# Side-chain changes in a minibinder against cobalamin-binding protein

Target, cobalamin-binding protein: MAIQHEFAQLTVPSSPLRAAYLIWKEPYMTVGGDTFIHHLLEKAGFQNCFAGRSRYPAVTIDELQQSGCEVVLLSSEPYPFREKQAAELQAQLPASRVLLVDGEMFSWYGSRLIKSPAYFRSLHTTLMA

Starting binder, 63 residues: SELVRLAQRAWREGLDAFIVLMRYVRDNRISPQMREFFIEMMALRLGMTPEELDRYARKALGE

The two are predicted to dock like this:
Amino acid sequence: MAIQHEFAQLTVPSSPLRAAYLIWKEPYMTVGGDTFIHHLLEKAGFQNCFAGRSRYPAVTIDELQQSGCEVVLLSSEPYPFREKQAAELQAQLPASRVLLVDGEMFSWYGSRLIKSPAYFRSLHTTLMA
Amino acid sequence: SELVRLAQRAWREGLDAFIVLMRYVRDNRISPQMREFFIEMMALRLGMTPEELDRYARKALGE
């Protein structure tokens, strides 16, 4: 009940940013269209560049570049992406904005999901500045 | 971390290294969500279903 109410109050941009969500390194791995994280990405106002893939495909830097994603979101889990990894990837993806995000906010789990809509609003504010 | 190193080794080396990872996951009580991720990751790598790989790992660990 409370989770559905919080998501119903979330305003999704009419022109969602194209994004790739990375959960692993060596190899880089992303989320496909049949995953829970994909659906949260859409609820958060992103268009998943890899929605046509299944599960957790491995992707190369070349595939990330060719996807045309505007934003690359680096999850804090399961791989512990931090500032070092973000800087390394940003150098290889100059046409995209690489951003560290809280992986717990993209995972559905009880009461923590109630905080996700507020987090997504603040993330979009950051990206639009 | 040791978890990340074991998972990356499993990706490079295959099934035997994956069993080492799964033993570590069990012995260190790594979350069920992380366990599920590693199974999904390696199932894709090995051309197996997650259910087949999970069954294999449980059998190999005596579970």
């Amino acid at each position: 009940m409370a989770i559905q109410h919080e998501f119903a109050q979330l305003t999704v941009p009419s022109s969602p940013l194209r994004a790739a969500y990375l959960i692993w390194k060596e190899p880089y791995m992303t989320v496909g269209g049949d995953t829970f994280i994909h659906h949260l990405l859409e609820k958060a106002g992103f268009q998943n560049c890899f929605a046509g893939r299944s599960r957790y495909p491995a992707v190369t830097i070349d595939e990330l570049q060719q996807s045309g994603c505007e934003v690359v979101l680096l999850s804090s889990e399961p791989y512990p992406f931090r500032e070092k990894q973000a800087a390394e990837l940003q150098a290889q993806l100059p046409a995209s904005r690489v951003l560290l995000v809280d992986g717990e906010m993209f995972s559905w789990y009880g009461s923590r999901l109630i905080k996700s809509p507020a987090y997504f609003r603040s993330l979009h504010t950051t990206l639009m500045a | 971390s040791e978890l990340v190193r074991l998972a990356q080794r499993a990706w490079r080396e295959g099934l035997d290294a994956f069993i080492v990872l799964m033993r570590y996951v069990r012995d260190n009580r790594i979350s069920p969500q992380m366990r599920e991720f590693f199974i999904e990751m390696m199932a894709l790598r090995l051309g197996m279903t997650p259910e087949e790989l999970d069954r294999y790992a449980r059998k190999a660990l005596g579970e």

The site consists mostly of target loops rich in aromatic residues and prolines. From binder helix 1, V4 meets target Y79 and P80, A7 and Q8 lie against target W24, and W11 covers target P27 and A58. Binder helix 3 supplies the nonpolar M34, F37, F38 and M41, while its E40 forms a salt bridge with target R55.

All structures and outcomes here are computed, not measured. Each trial alters the working design, the best so far, and is compared with it.

## Trial 1: M41I

The predicted verdict on M41I is an impaired binder. The original methionine rests against target W24 and M29, whereas the variant cannot be placed reliably. Isoleucine is also nonpolar, but it branches beside the backbone and may fit poorly where a flexible, unbranched chain lies comfortably. M41 stays.

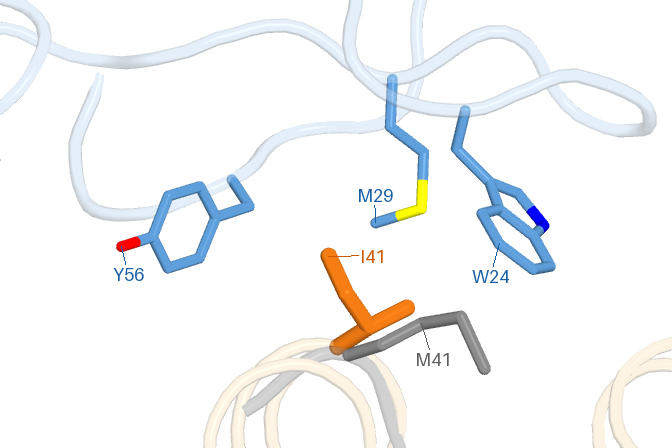
M41I, overlaid on the earlier pose near target W24, M29 and Y56, with the old side chain gray, the new one orange and target residues blue. Dashes in these pictures mark polar contacts in a single prediction; some don't hold up in repeat predictions, and the text doesn't count them.

## Trial 2: M34Y

The M34Y change increases the binder's predicted affinity. Methionine contacts only target P78. Tyrosine keeps that contact, leans on target E77 and hydrogen-bonds to target E77 and S107, while binder V4 also reaches target P78. A ring tipped with a hydroxyl probably suits this mixture of proline surface and polar groups. M34Y enters the working design.

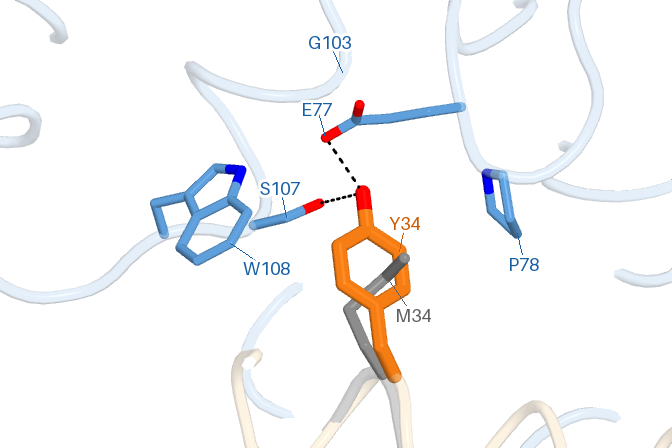
M34Y near target E77, P78 and S107, with the old binder overlaid on the new pose.

## Trial 3: L44D

As a result of L44D, computed affinity decreases sharply. Leucine only grazes target P27, M29 and A58, and the variant has no dependable binding position. Such light contacts hardly explain the loss, although a charge near nonpolar groups can be costly unless it finds a partner. The change is dropped.

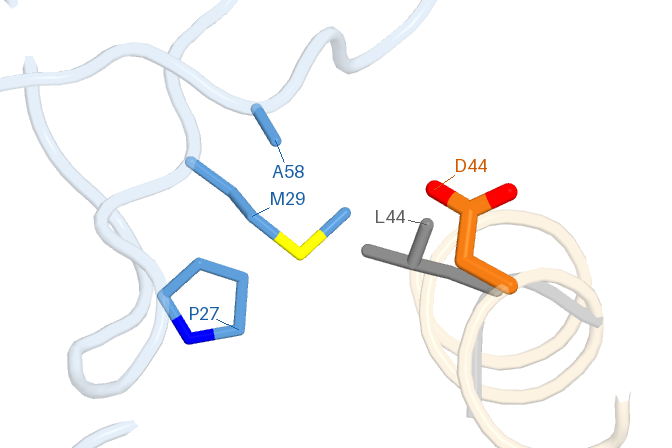
L44D, overlaid on the earlier pose beside target P27, M29 and A58.

## Trial 4: F37Y+E40S+L44M

Where F37Y+E40S+L44M is made, modelled affinity slips. In the working design, F37 nestles among target I23, W24, M29, Y56 and P78, E40 pairs with target R55, and L44 is peripheral. The variant's placement is uncertain. A buried hydroxyl or the missing charge could be responsible, but the effects cannot be separated, and none of the changes is kept.

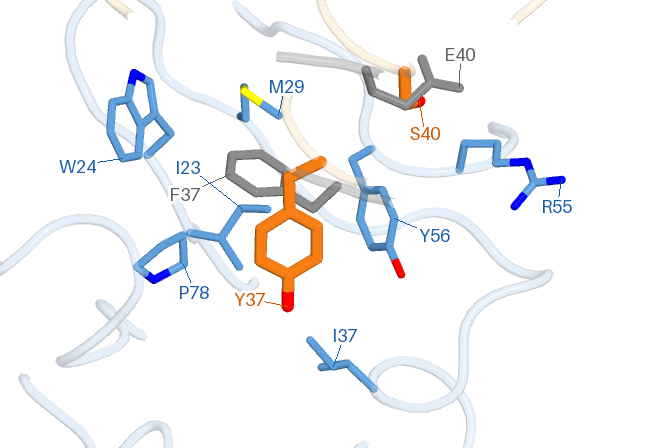
F37Y+E40S among target I23, W24, M29, R55, Y56 and P78.

## Trial 5: R26K

After R26K, predicted affinity is about the same. Neither positively charged side chain makes lasting contact with the target from helix 2. Elsewhere, binder E36 gains a salt bridge to target R55 and binder Y34 a hydrogen bond to the backbone of target E77, without evident benefit. R26 stays.

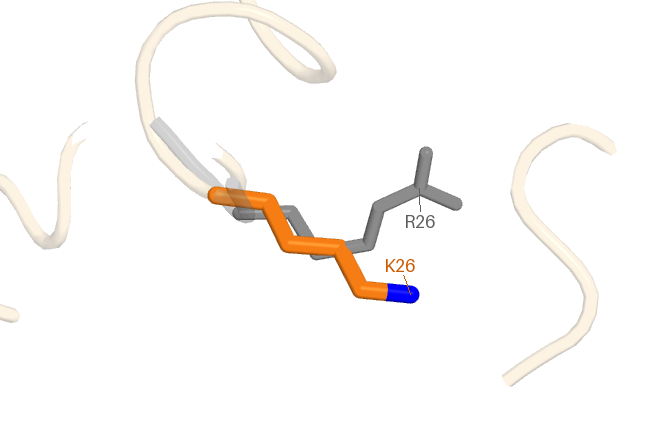
R26K, with no target residue close enough to draw.

## Trial 6: F37V

Once F37V is in the sequence, affinity is expected to be much lower. Phenylalanine spans the nonpolar patch around target I23, W24, Y56 and P78, and no trustworthy arrangement emerges with valine. The smaller side chain probably leaves this patch unfilled, and it is also less suited to a helix. F37 is retained.

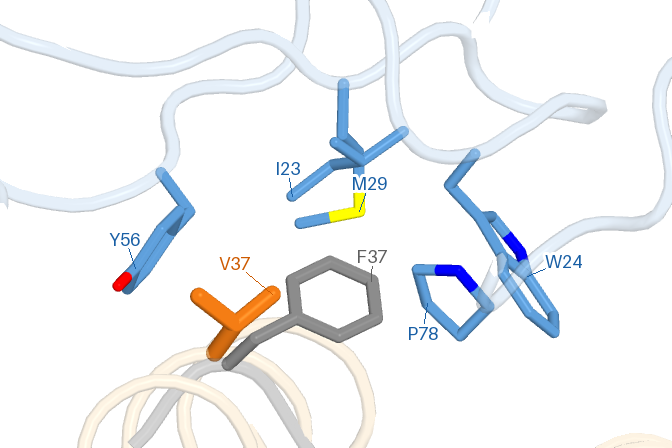
F37V, overlaid on the earlier pose among target I23, W24, M29, Y56 and P78.

## Trial 7: M41P

For M41P, the computed verdict is a severely impaired binder. The methionine lying against target W24 and M29 is gone, and the complex becomes uncertain. Proline has little reach and lacks the backbone NH needed for helical hydrogen bonding, so it may also distort helix 3. The change is discarded.

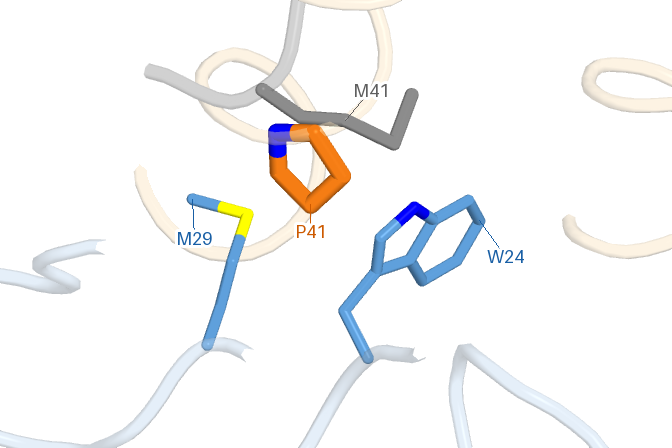
M41P beside target W24 and M29.

## Trial 8: A7G

The A7G change increases the binder's modelled affinity. Alanine presses against target W24, whereas glycine only brushes it, and the binder shifts. Binder Q8 picks up contact with target W24 and a hydrogen bond to the backbone of target K25. Binder V4 trades target P78 for Y79, while binder Q33 and F38 leave target F36 and P78, respectively.

Glycine usually destabilizes helices, but removing a methyl group here may let helix 1 settle better around the bulky tryptophan. A7G joins M34Y in the working design.

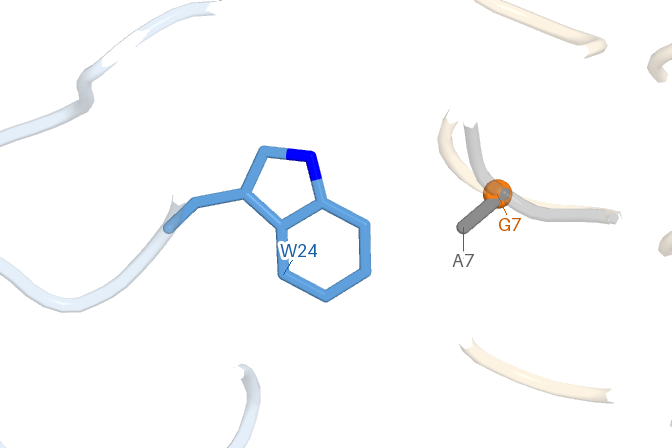
A7G beside target W24, with the old binder overlaid on the new pose.

## Trial 9: E36R+E40Q+L44D

As a result of E36R+E40Q+L44D, predicted affinity decreases greatly. Beforehand, binder E36 has no stable partner, E40 pairs with target R55, and L44 touches target P57. The variant cannot be positioned with confidence. Neutralizing E40 while adding a nearby arginine plausibly disfavors the approach to target R55, though no single change is isolated. All three are dropped.

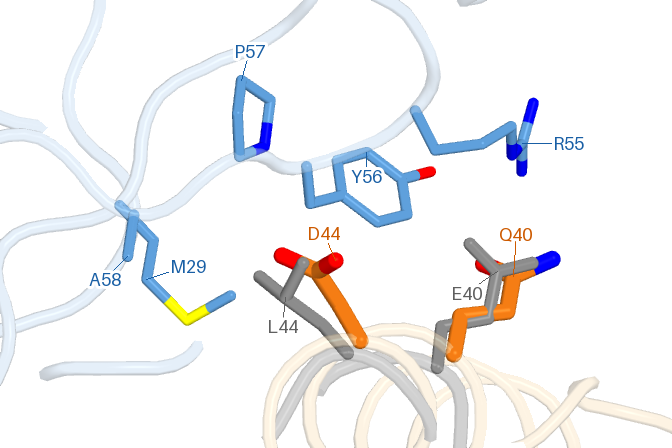
E40Q+L44D, overlaid on the earlier pose near target R55, Y56 and P57.

## Trial 10: M41L

Where M41L is made, computed affinity falls steeply. Leucine still meets target W24 and M29, but the binder moves. Its S31 reaches target Y109, while its Q8 loses target W24, E26 and the hydrogen bond to target K25. A branched side chain apparently cannot occupy this spot without disturbing contacts on another helix. M41 stays.

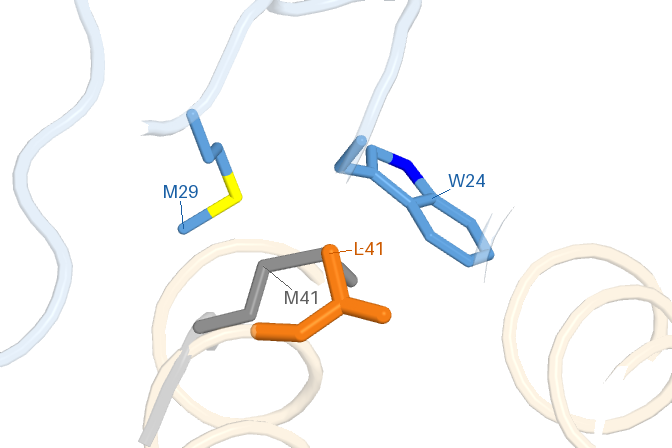
M41L against target W24 and M29.

## Trial 11: V4I+Q8L+E40R

After V4I+Q8L+E40R, modelled affinity is far lower, and the binding position is unresolved. Isoleucine adds bulk where valine meets target W24, Y79 and P80. Leucine cannot reproduce glutamine's side-chain hydrogen bonding near target K25, and arginine puts a like charge opposite target R55. Any of these could contribute, and none is kept.

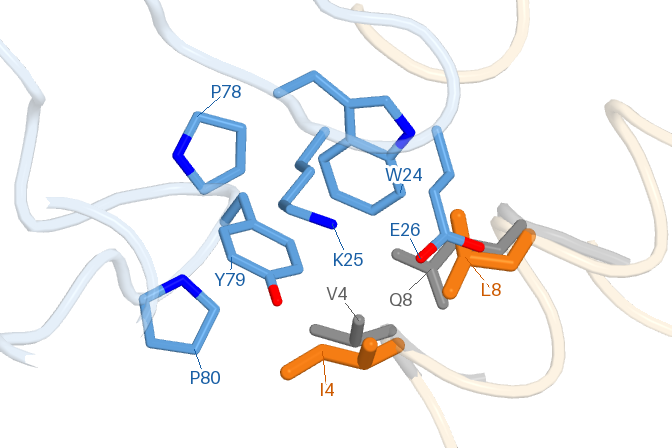
V4I+Q8L, overlaid on the earlier pose near target W24, K25, E26, Y79 and P80.

## Trial 12: F37L

Once F37L is in the sequence, affinity is predicted to be lower. Leucine retains target I23, W24 and M29 but exchanges target P78 for Y56. Binder E36 also gains target Y56, while binder Q8 loses target W24 and E26. Leucine seems to replace the broad aromatic ring only partly, so F37 remains.

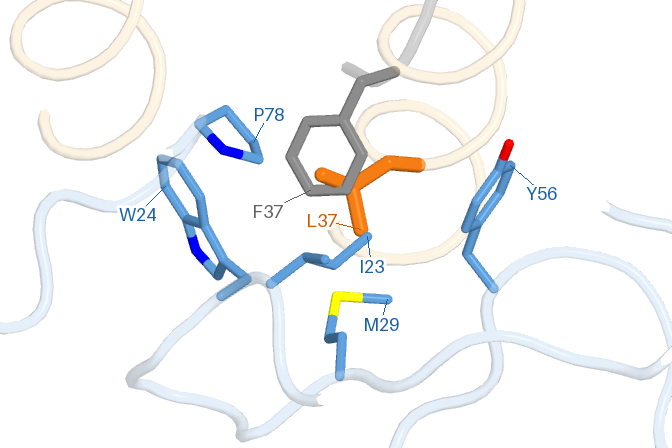
F37L among target I23, W24, M29, Y56 and P78.

## Trial 13: Q33G+M42F+L44D

The predicted verdict on Q33G+M42F+L44D is a greatly improved binder. Position 44 exchanges contact with target P57 for a salt bridge to target R55. Glycine at 33 only skims target Y109, which glutamine lay against, and neither residue at 42 steadily touches the target. Binder W11 gains target M29 and binder M41 gains target I23 and Y56, although binder F37 loses target W24.

L44D fares badly in trials 3 and 9, so its effect appears to depend on context. Here E40 is intact, and the accompanying changes may seat helix 3 so that both acids reach target R55. No change earns the credit alone, and all three enter the working design.

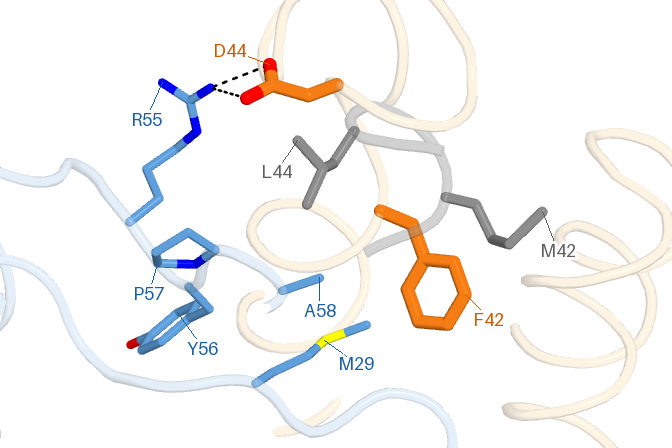
M42F+L44D, with target M29, R55, Y56, P57 and A58.

## Trial 14: G7K+W11Y+E40D

The G7K+W11Y+E40D combination greatly decreases computed affinity. Lysine lies against target W24 where glycine made little contact, and tyrosine loses tryptophan's hold on target P27, M29 and A58. Aspartate keeps the bridge to target R55 but loses target Y56. The binder shifts, gaining contacts through its L3 and S31 while its Q8 disengages. Crowding at 7 and shorter reach at 11 and 40 are all plausible causes. The set is discarded.

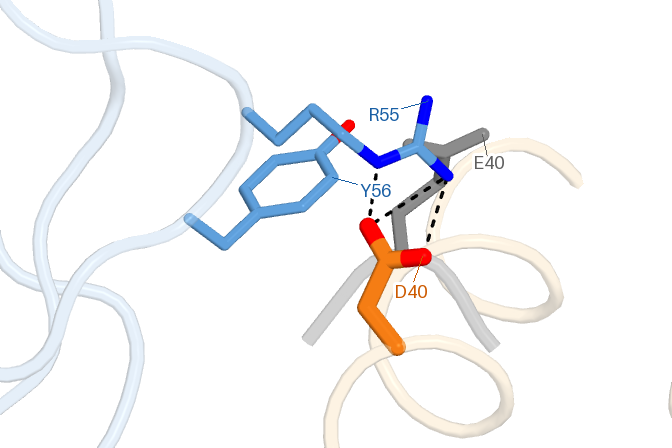
E40D beside target R55 and Y56.

## Trial 15: E2R

With E2R, predicted affinity roughly holds. Neither side chain engages the target consistently from the start of helix 1, which probably explains why even a charge reversal matters little. E2 stays.

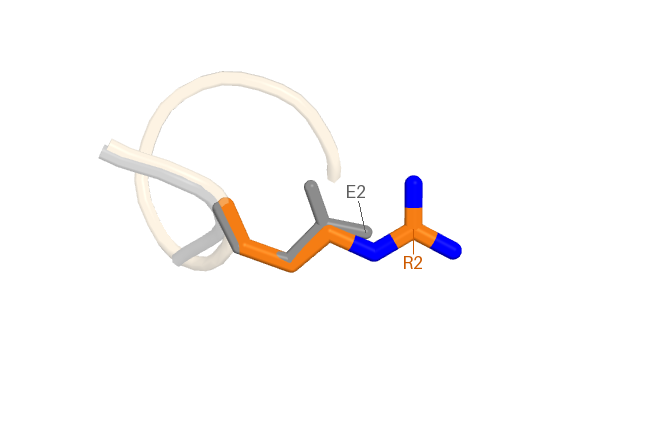
E2R, with no target residue near enough to show.

## Trial 16: V4E+G33D+Y34M

Where V4E+G33D+Y34M is made, modelled affinity slips. Glutamate hydrogen-bonds to target Y79 but loses valine's contact with target P80, and aspartate touches target Y109 more fully than glycine. Methionine at 34 keeps target P78, now also reached by binder M41, but gives up target Y109 and the hydrogen bond to target E77. Trial 2 suggests that losing tyrosine contributes, though the other changes may too. None is kept.

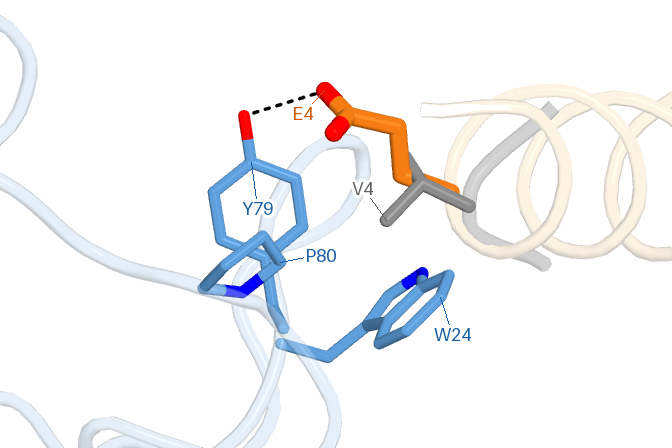
V4E near target W24, Y79 and P80.

## The final design and what the target favors

The best design comes from trial 13 and carries A7G+Q33G+M34Y+M42F+L44D. It is predicted to bind far better than the start, with a confidently modelled interface.

Final binder: SELVRLGQRAWREGLDAFIVLMRYVRDNRISPGYREFFIEMFADRLGMTPEELDRYARKALGE

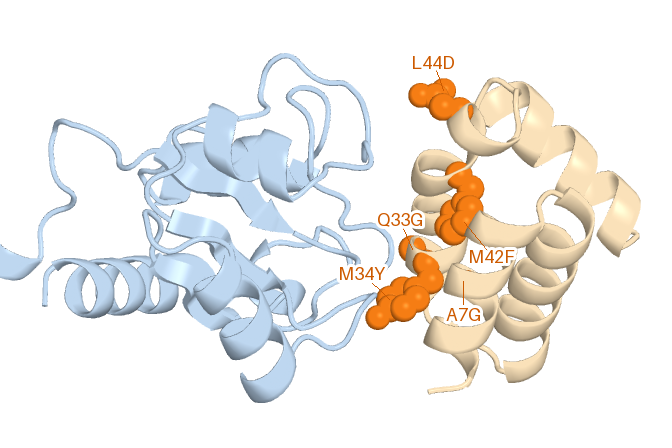
The final complex, with the target pale blue, the binder pale orange and side chains that differ from the start as orange spheres.

The predictions favor a nonpolar center on binder helix 3: a phenylalanine ring at 37 against target I23, I37, Y56 and P78, a flexible methionine at 41 against target I23, W24, M29 and Y56, and F38 beside target W24. Polar groups flank this center. Binder Y34 hydrogen-bonds to target E77, while binder E40 and D44 pair with target R55, which binder P50 also touches. The aspartate at 44 is favored only in the design that also carries G33 and F42.

On helix 1, the predictions favor minimal bulk at 7. The best design also retains a small nonpolar V4 against target Y79 and P80, Q8 bonded to the backbone of target K25, and a large aromatic W11 over target P27, M29 and A58, although these three are varied only in combinations.

The predictions argue against branching or proline at 41, smaller aliphatic residues at 37 and, less directly, bulk at 7 or loss of the acid at 40. The changes tried away from the interface, at 2 and 26, offer no clear predicted gain.